Reshaping a minibinder against a RelE/ParE family toxin

The starting design is a helical minibinder of 94 residues that lays its second helix and the preceding loop against a type II toxin-antitoxin system RelE/ParE family toxin from Bacteroidota.

Target: MKREIRLSKRAMQKLDSLLVYLEEEWSTKVKYEFVQKLDKSLKQIQKLPDSFPESEKIRGLRKCVVTKQTTVFYRYSEATIDVVTIFDNRKNPKSLKKETKE

Starting binder: MARRRGSLSKEEIRERYGNFFNGHLALFLVYFEVRSQAAGDPELMRRLRQAYEEGYARYEALEADPDATEEEIRAHVDATMDEMLGFLDEFEAQ

In silico complex, binder last:
């Protein structure tokens, strides 16, 4: 029996913001390549949720590096895999600038 | 850096996202693409969001249903994508 993969509201909000950033500051092609890698990573997580390292700082979370810039943080149970958040270091160095401009 | 004005056709959106592994991601991405083309029309945006939210909720219910087949789940994802993509026809008819 396979686990259902769910993306939390926070993860979806992070993803939405990241896609806007990639399209605006890079290109539609870069955005598309990223989401293809994200989808592949979700498939890998579903197959082997134990195979990715645990977060050293947040007990109960595991992390999957999607690209050099983007990491998915998730937890899982017998029934589900819950993507808790998505972190992107390109946006993190510049996220303070973007947040202060809003 | 130069930004391209990305206005993907219904066929391009379907080709890109129609075979994604994860149904949650696929539905969200189609919603994202159609939403970006529907900007500035509040009623169209409301109807699009409703279609997305209802389709997403139905997808989650099917994923939790032990009797639902992969074919039924795929058919639902495809139907929801088609519904959202149909909003592009309504937008252009304006």
């Amino acid at each position: 029996m396979k686990r259902e993969i769910r993306l939390s509201k926070r993860a979806m909000q992070k993803l939405d913001s990241l896609l806007v950033y990639l399209e605006e500051e890079w290109s539609t092609k870069v955005k598309y390549e990223f989401v293809q890698k994200l989808d592949k990573s979700l498939k890998q997580i579903q197959k082997l949720p134990d195979s990715f390292p645990e977060s050293e700082k947040i007990r109960g979370l595991r992390k999957c590096v999607v690209t050099k810039q983007t990491t998915v943080f998730y937890r899982y149970s017998e029934a589900t895999i819950d993507v808790v958040t998505i972190f992107d270091n390109r946006k993190n160095p510049k996220s303070l600038k973007k947040e202060t401009k809003e | 850096m130069a930004r391209r004005r990305g206005s993907l056709s219904k066929e391009e959106i379907r080709e890109r996202y129609g075979n994604f592994f994860n149904g949650h991601l696929a539905l969200f991405l189609v919603y994202f693409e159609v939403r970006s083309q529907a900007a500035g029309d509040p009623e169209l945006m409301r109807r699009l969001r409703q279609a997305y939210e209802e389709g997403y909720a139905r997808y989650e219910a099917l994923e939790a249903d032990p009797d639902a087949t992969e074919e039924e789940i795929r058919a639902h994802v495809d139907a929801t994508m088609d519904e959202m993509l149909g909003f592009l026809d309504e937008f252009e008819a304006q």

Binder F20, F21, N22, L25 and L29 follow the helical stretch from target Y32 to Q46, while binder F28 and F32 cover target M12, L15, D16, L19 and V20. Binder H24 reaches a target strand, and salt bridges flank the packing. All structures and outcomes here reflect a computer model's view of the interface; none is a laboratory measurement. Each design modifies the baseline, the best design so far. Residues belong to the binder unless marked as the target's.

The first design, R16L+F20R, replaces two residues resting on target Y32, with F20 also covering target V35, Q36 and D39. Predicted affinity decreases. R20 forms a salt bridge with target D39, but F21 loses its backbone hydrogen bond there, so the charge pair probably fails to repay a disturbed loop.

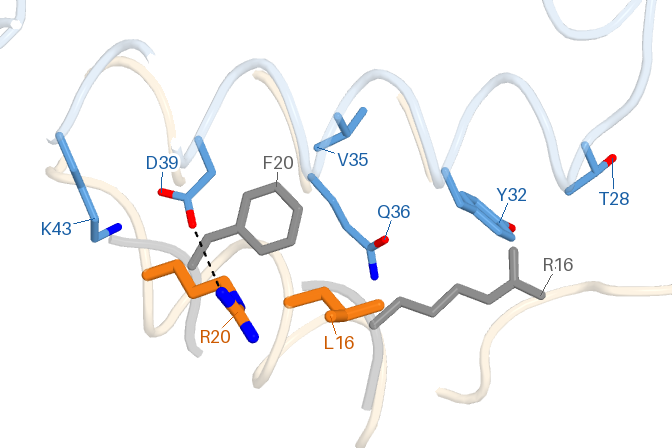
R16L+F20R near target Y32 and D39, with old side chains gray, new ones orange and target residues blue. Here and below, any dashes link polar atoms that lie close in one sampled model; some don't hold up in repeat predictions, and the text doesn't count them.

L25F+L29V changes the leucines lying against target L38 and D39, and target V35, respectively. The result is a large decrease in predicted affinity. F25 additionally reaches target L15, V35 and L42, and V29 keeps its partner. The contacts do not explain the loss, though the ring may crowd its site.

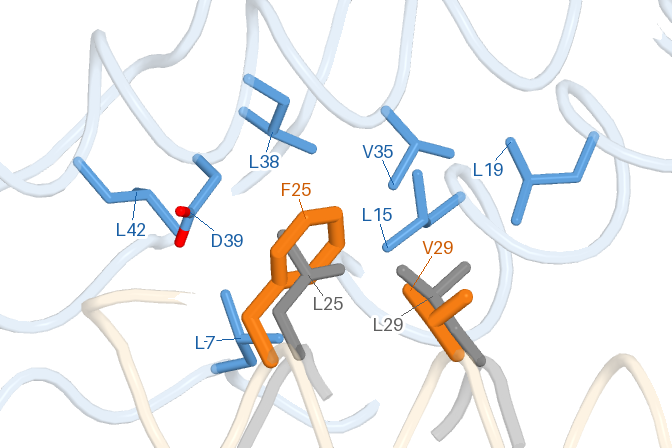
L25F+L29V among target L15, V35, L38 and L42.

M1K+F32K alters the free N-terminal residue and the ring covering target D16, L19 and V20. Predicted affinity decreases sharply. K32 pairs with target D16 while R35 loses that same bridge, so hydrophobic packing seems to be surrendered for little return.

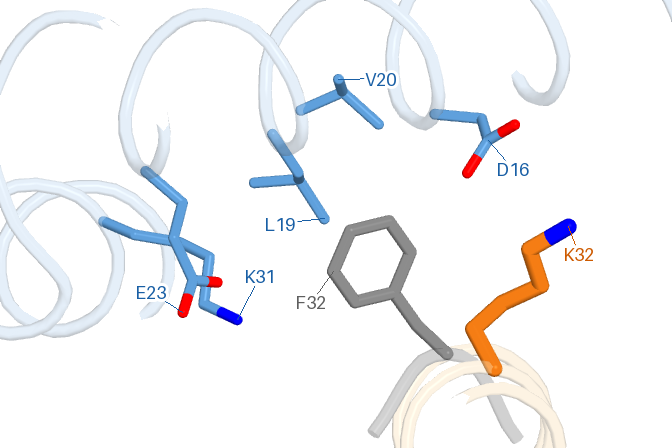
F32K beside target D16, L19 and V20.

In N19Q+H24Q+E63K, N19 starts without a steady partner, H24 hydrogen-bonds to the backbone of target I5, and E63 lies against target E4. Predicted affinity increases, and this becomes the baseline. Q24 packs against target L7 and bonds to its backbone, K63 puts a positive charge beside target E4, and F28 extends to target L19. A better strand fit and less repulsion are both plausible, but no swap is tested alone.

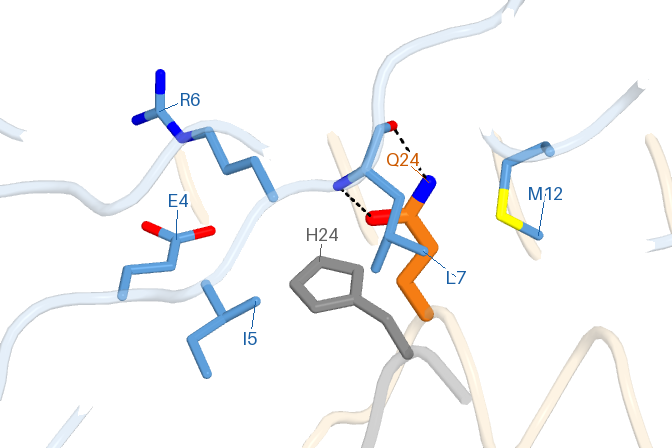
H24Q along target I5, R6 and L7.

Next comes R16I+N22W+F32Y. In the new baseline, R16 touches target Y32, N22 bonds to the backbone of target I5, and F32 meets target L19, V20 and K31. Predicted affinity decreases greatly. I16 and W22 have no stable partners and Y32 only grazes target D16, suggesting that several footholds go together.

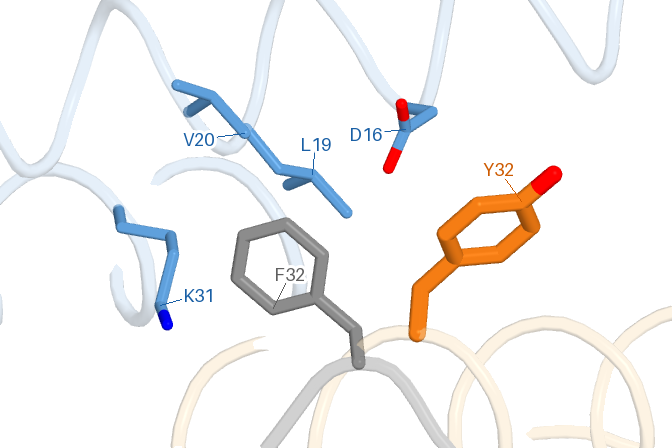
F32Y near target D16, L19, V20 and K31.

R16Q+Q24R swaps the arginine on target Y32 and the glutamine on target L7. This decreases predicted affinity. Q16 keeps its contact, while R24 turns to a salt bridge with target E4 and a backbone bond to target I5. These may be worth less than glutamine's fit against target L7.

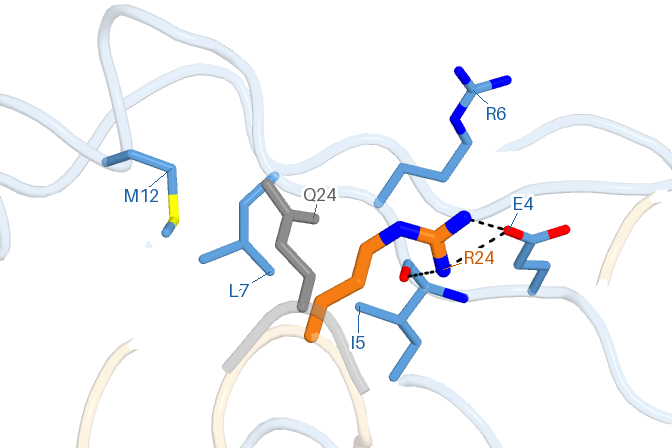
Q24R beside target E4, I5, R6 and L7.

F20L+F28L puts leucines in place of the ring on target V35 and D39 and the ring spanning target M12, L15, D16 and L19. Predicted affinity decreases. L20 keeps its partners, but L28 reaches only target M12, making lost coverage at position 28 the likelier cause.

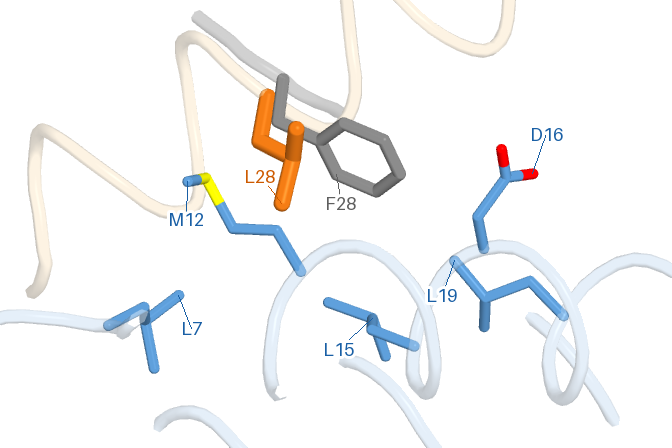
F28L facing target M12, L15, D16 and L19.

F20L+Q24I+Y52D repeats the swap over target V35 and D39, replaces the glutamine bonded to target L7, and changes a tyrosine brushing target M12. A steep decrease in predicted affinity follows. L20 again holds its place, but I24 cannot make a side-chain hydrogen bond and D52 has no lasting contact. The missing bond may matter, and the new charge could unsettle the binder's fold.

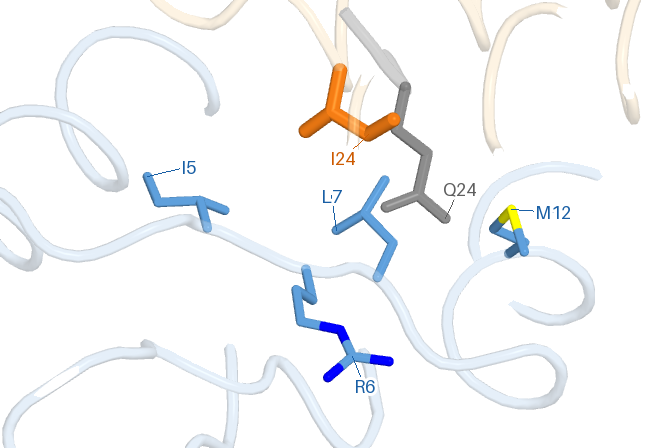
Q24I near target I5 and L7.

F28L+L29R changes the ring across target M12, L15, D16 and L19 along with the leucine on target V35. Predicted affinity decreases markedly, and the binder can no longer be placed reliably. Shrinking one hydrophobic anchor while putting a charge beside a valine is a possible cause.

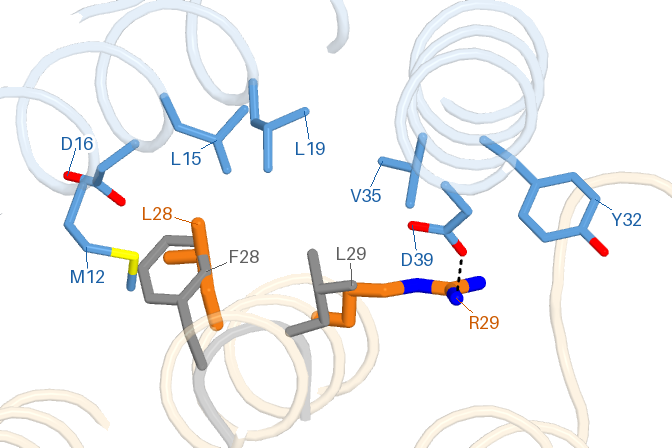
F28L+L29R with target M12, L15, L19 and V35.

With F20M+L29P, both original residues touch target V35, and F20 also touches target D39. Predicted affinity is essentially unchanged, so the baseline stays. Both replacements keep those contacts, perhaps because they remain nonpolar. Proline usually strains a helix, so its tolerance here deserves caution.

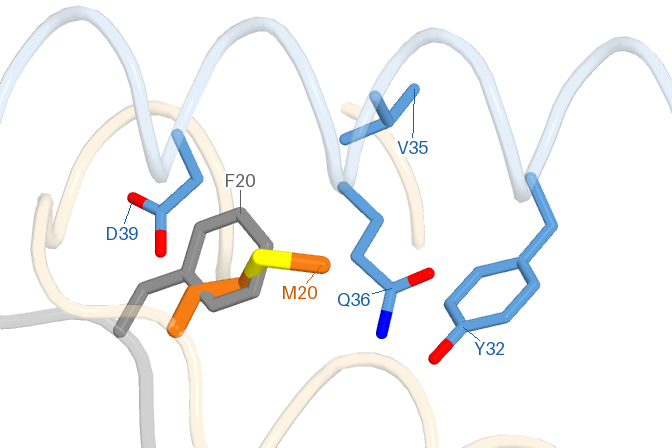
F20M next to target V35 and D39.

F21T+F32M replaces the ring on target I5, K43 and Q46 and the ring on target L19, V20 and K31. Predicted affinity decreases. T21 makes no steady contact and M32 meets target D16 and L19, suggesting that these side chains cover the surface less well than phenylalanines.

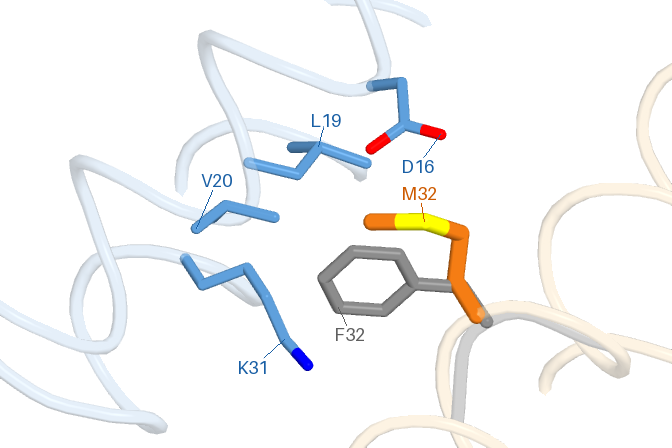
F32M among target D16, L19, V20 and K31.

In Y17F+K63N, the tyrosine starts against target Y32 and V35, and the lysine against target E4. Predicted affinity holds about level, and neither swap is kept. F17 still meets target Y32 and N63 still meets target E4, so the hydroxyl and the positive charge both appear dispensable here.

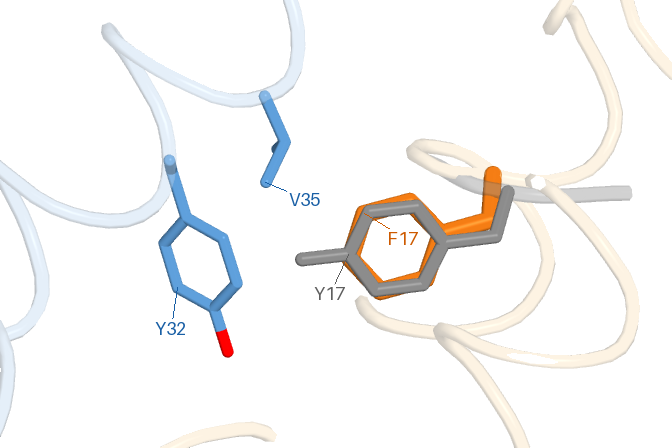
Y17F beside target Y32 and V35.

R16D+N22D introduces acids where the binder rests on target Y32 and bonds to the backbone of target I5. Predicted affinity decreases strongly. Both aspartates make only glancing contacts. Aspartate lacks asparagine's side-chain hydrogen-bond donor, and extra negative charge may be unwelcome near target D39.

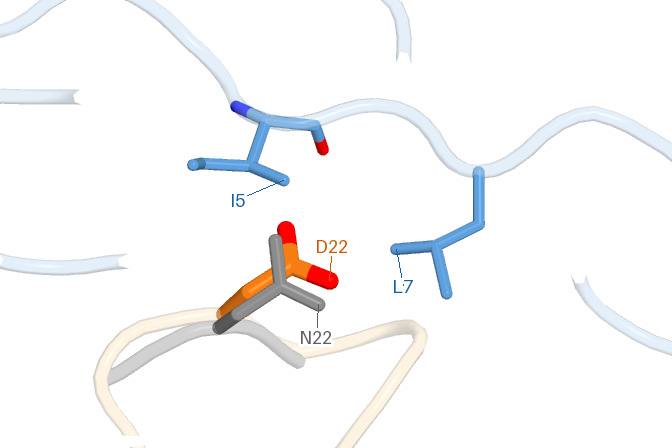
N22D near target I5 and L7.

Q24M+F32V+K63A changes the partners of target L7, of target L19, V20 and K31, and of target E4. There is a large decrease in predicted affinity. The binder shifts, and none of the new side chains holds a contact, probably because anchors on both strand and helix vanish at once.

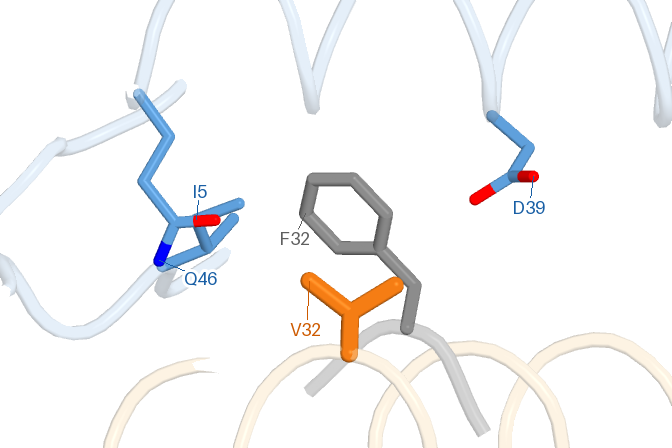
F32V with target I5, D39 and Q46, the old binder laid onto the new pose.

F20D+Q24I+K63Y replaces the residues on target V35 and D39, target L7, and target E4, respectively. Predicted affinity decreases. I24 touches target I5 and Y63 stays on target E4, while D20 makes a backbone hydrogen bond with target K43 and F21 slides onto target V35 and D39. An acid likely suits that patch poorly, though position 24 also loses its bond.

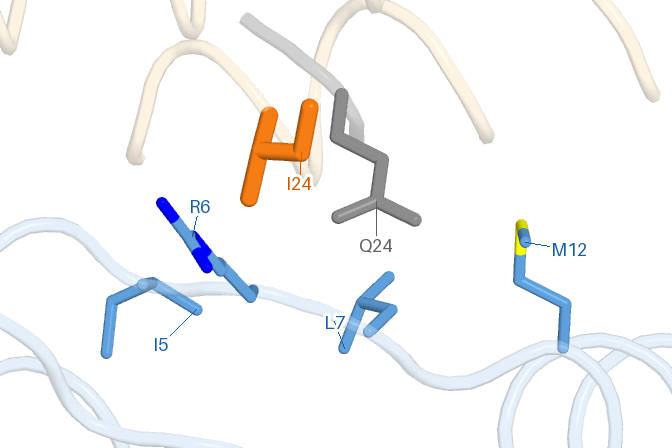
Q24I alongside target I5, R6 and L7.

F32H+H76V swaps the ring on target L19, V20 and K31 and a histidine with no steady partner. The pair decreases predicted affinity. V76 remains unengaged, while H32 keeps target L19 and hydrogen-bonds to target K31 but loses target V20. A polar ring seems a poorer cover for this hydrophobic patch.

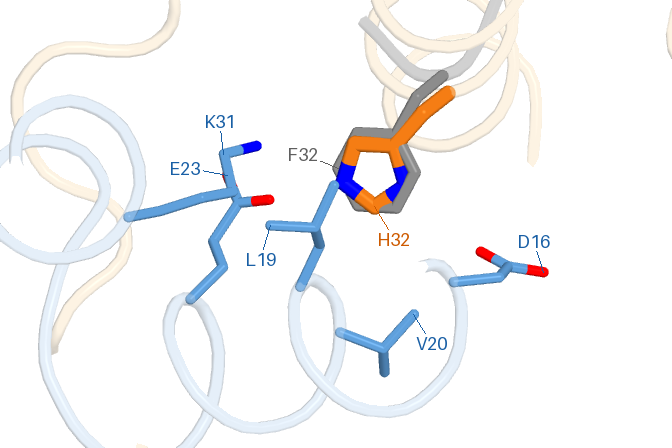
F32H facing target L19, V20 and K31.

R16K+F32M+K63V revisits that ring together with the residues on target Y32 and E4. Predicted affinity decreases steeply, leaving no trustworthy placement from which to read contacts. Both designs containing F32M lose ground, which casts suspicion on it without isolating it.

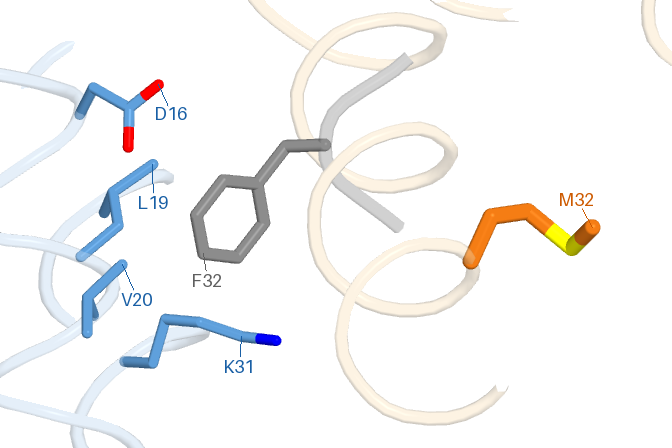
F32M near target L19, V20 and K31, the variant laid onto the earlier design's pose.

Y17M+E33Y changes the tyrosine on target Y32 and V35 and the glutamate paired with target K31. Predicted affinity decreases greatly. M17 keeps only target Y32, and Y33 finds no stable partner. The broken salt bridge is a likely cost, perhaps compounded by thinner packing.

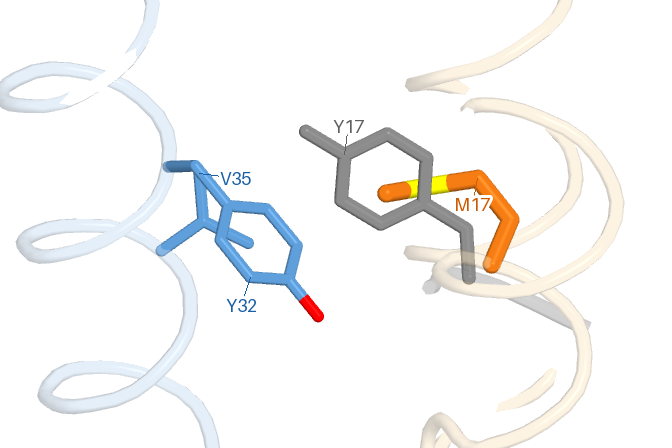
Y17M next to target Y32 and V35.

E33D+S36T alters the same glutamate on target K31 and a serine without a steady contact. Predicted affinity increases, and both swaps are kept. D33 preserves the bridge despite lying near the like-charged target E23, which T36 brushes, and K63 gains a salt bridge with target E4. A subtle reseating may be responsible, but the contacts do not settle why.

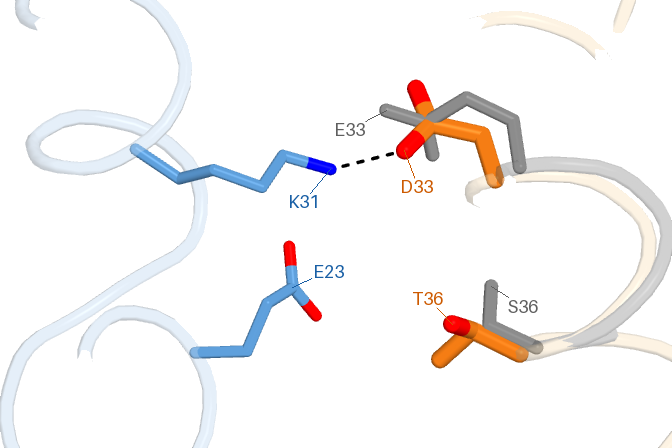
E33D+S36T beside target E23 and K31.

This design, carrying N19Q+H24Q+E33D+S36T+E63K, is the best overall, with a confidently modelled interface and a large increase in predicted affinity over the start.

Final binder: MARRRGSLSKEEIRERYGQFFNGQLALFLVYFDVRTQAAGDPELMRRLRQAYEEGYARYEALKADPDATEEEIRAHVDATMDEMLGFLDEFEAQ

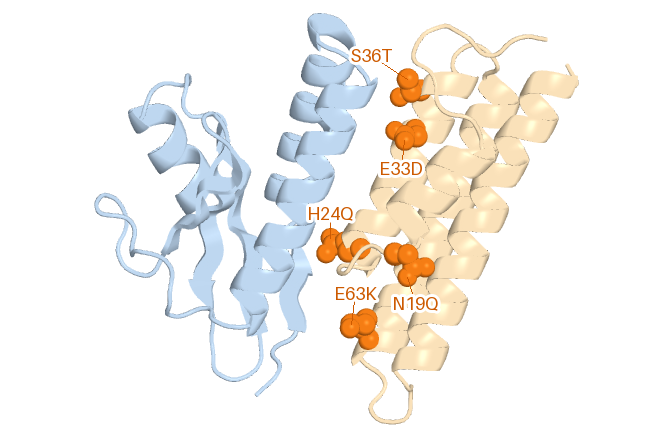
The final complex, with the target pale blue, the binder pale orange and side chains that differ from the start as orange spheres.

The predictions favor a hydrophobic center with well-placed polar edges, although grouped swaps make each preference an inference. Phenylalanine suits position 28 over target M12 and L15, position 32 over target L19 and V20, and position 21 against target L42, K43 and Q46. Leucine suits position 25 on target L38. Positions 20 and 29 accept some variety if they stay nonpolar over target V35, while R16 and an aromatic residue at 17 cover target Y32.

Around that center, the predictions favor hydrogen-bonding amides, N22 near target D39 and Q24 on the backbone of target L7, plus an acid at 33 for target K31 and a non-acidic polar residue at 63 beside target E4. They retain R35 against target D16 and E60 against target R6. They argue against shrinking the central rings or making them polar, enlarging position 25, and trading hydrophobic packing for a new salt bridge.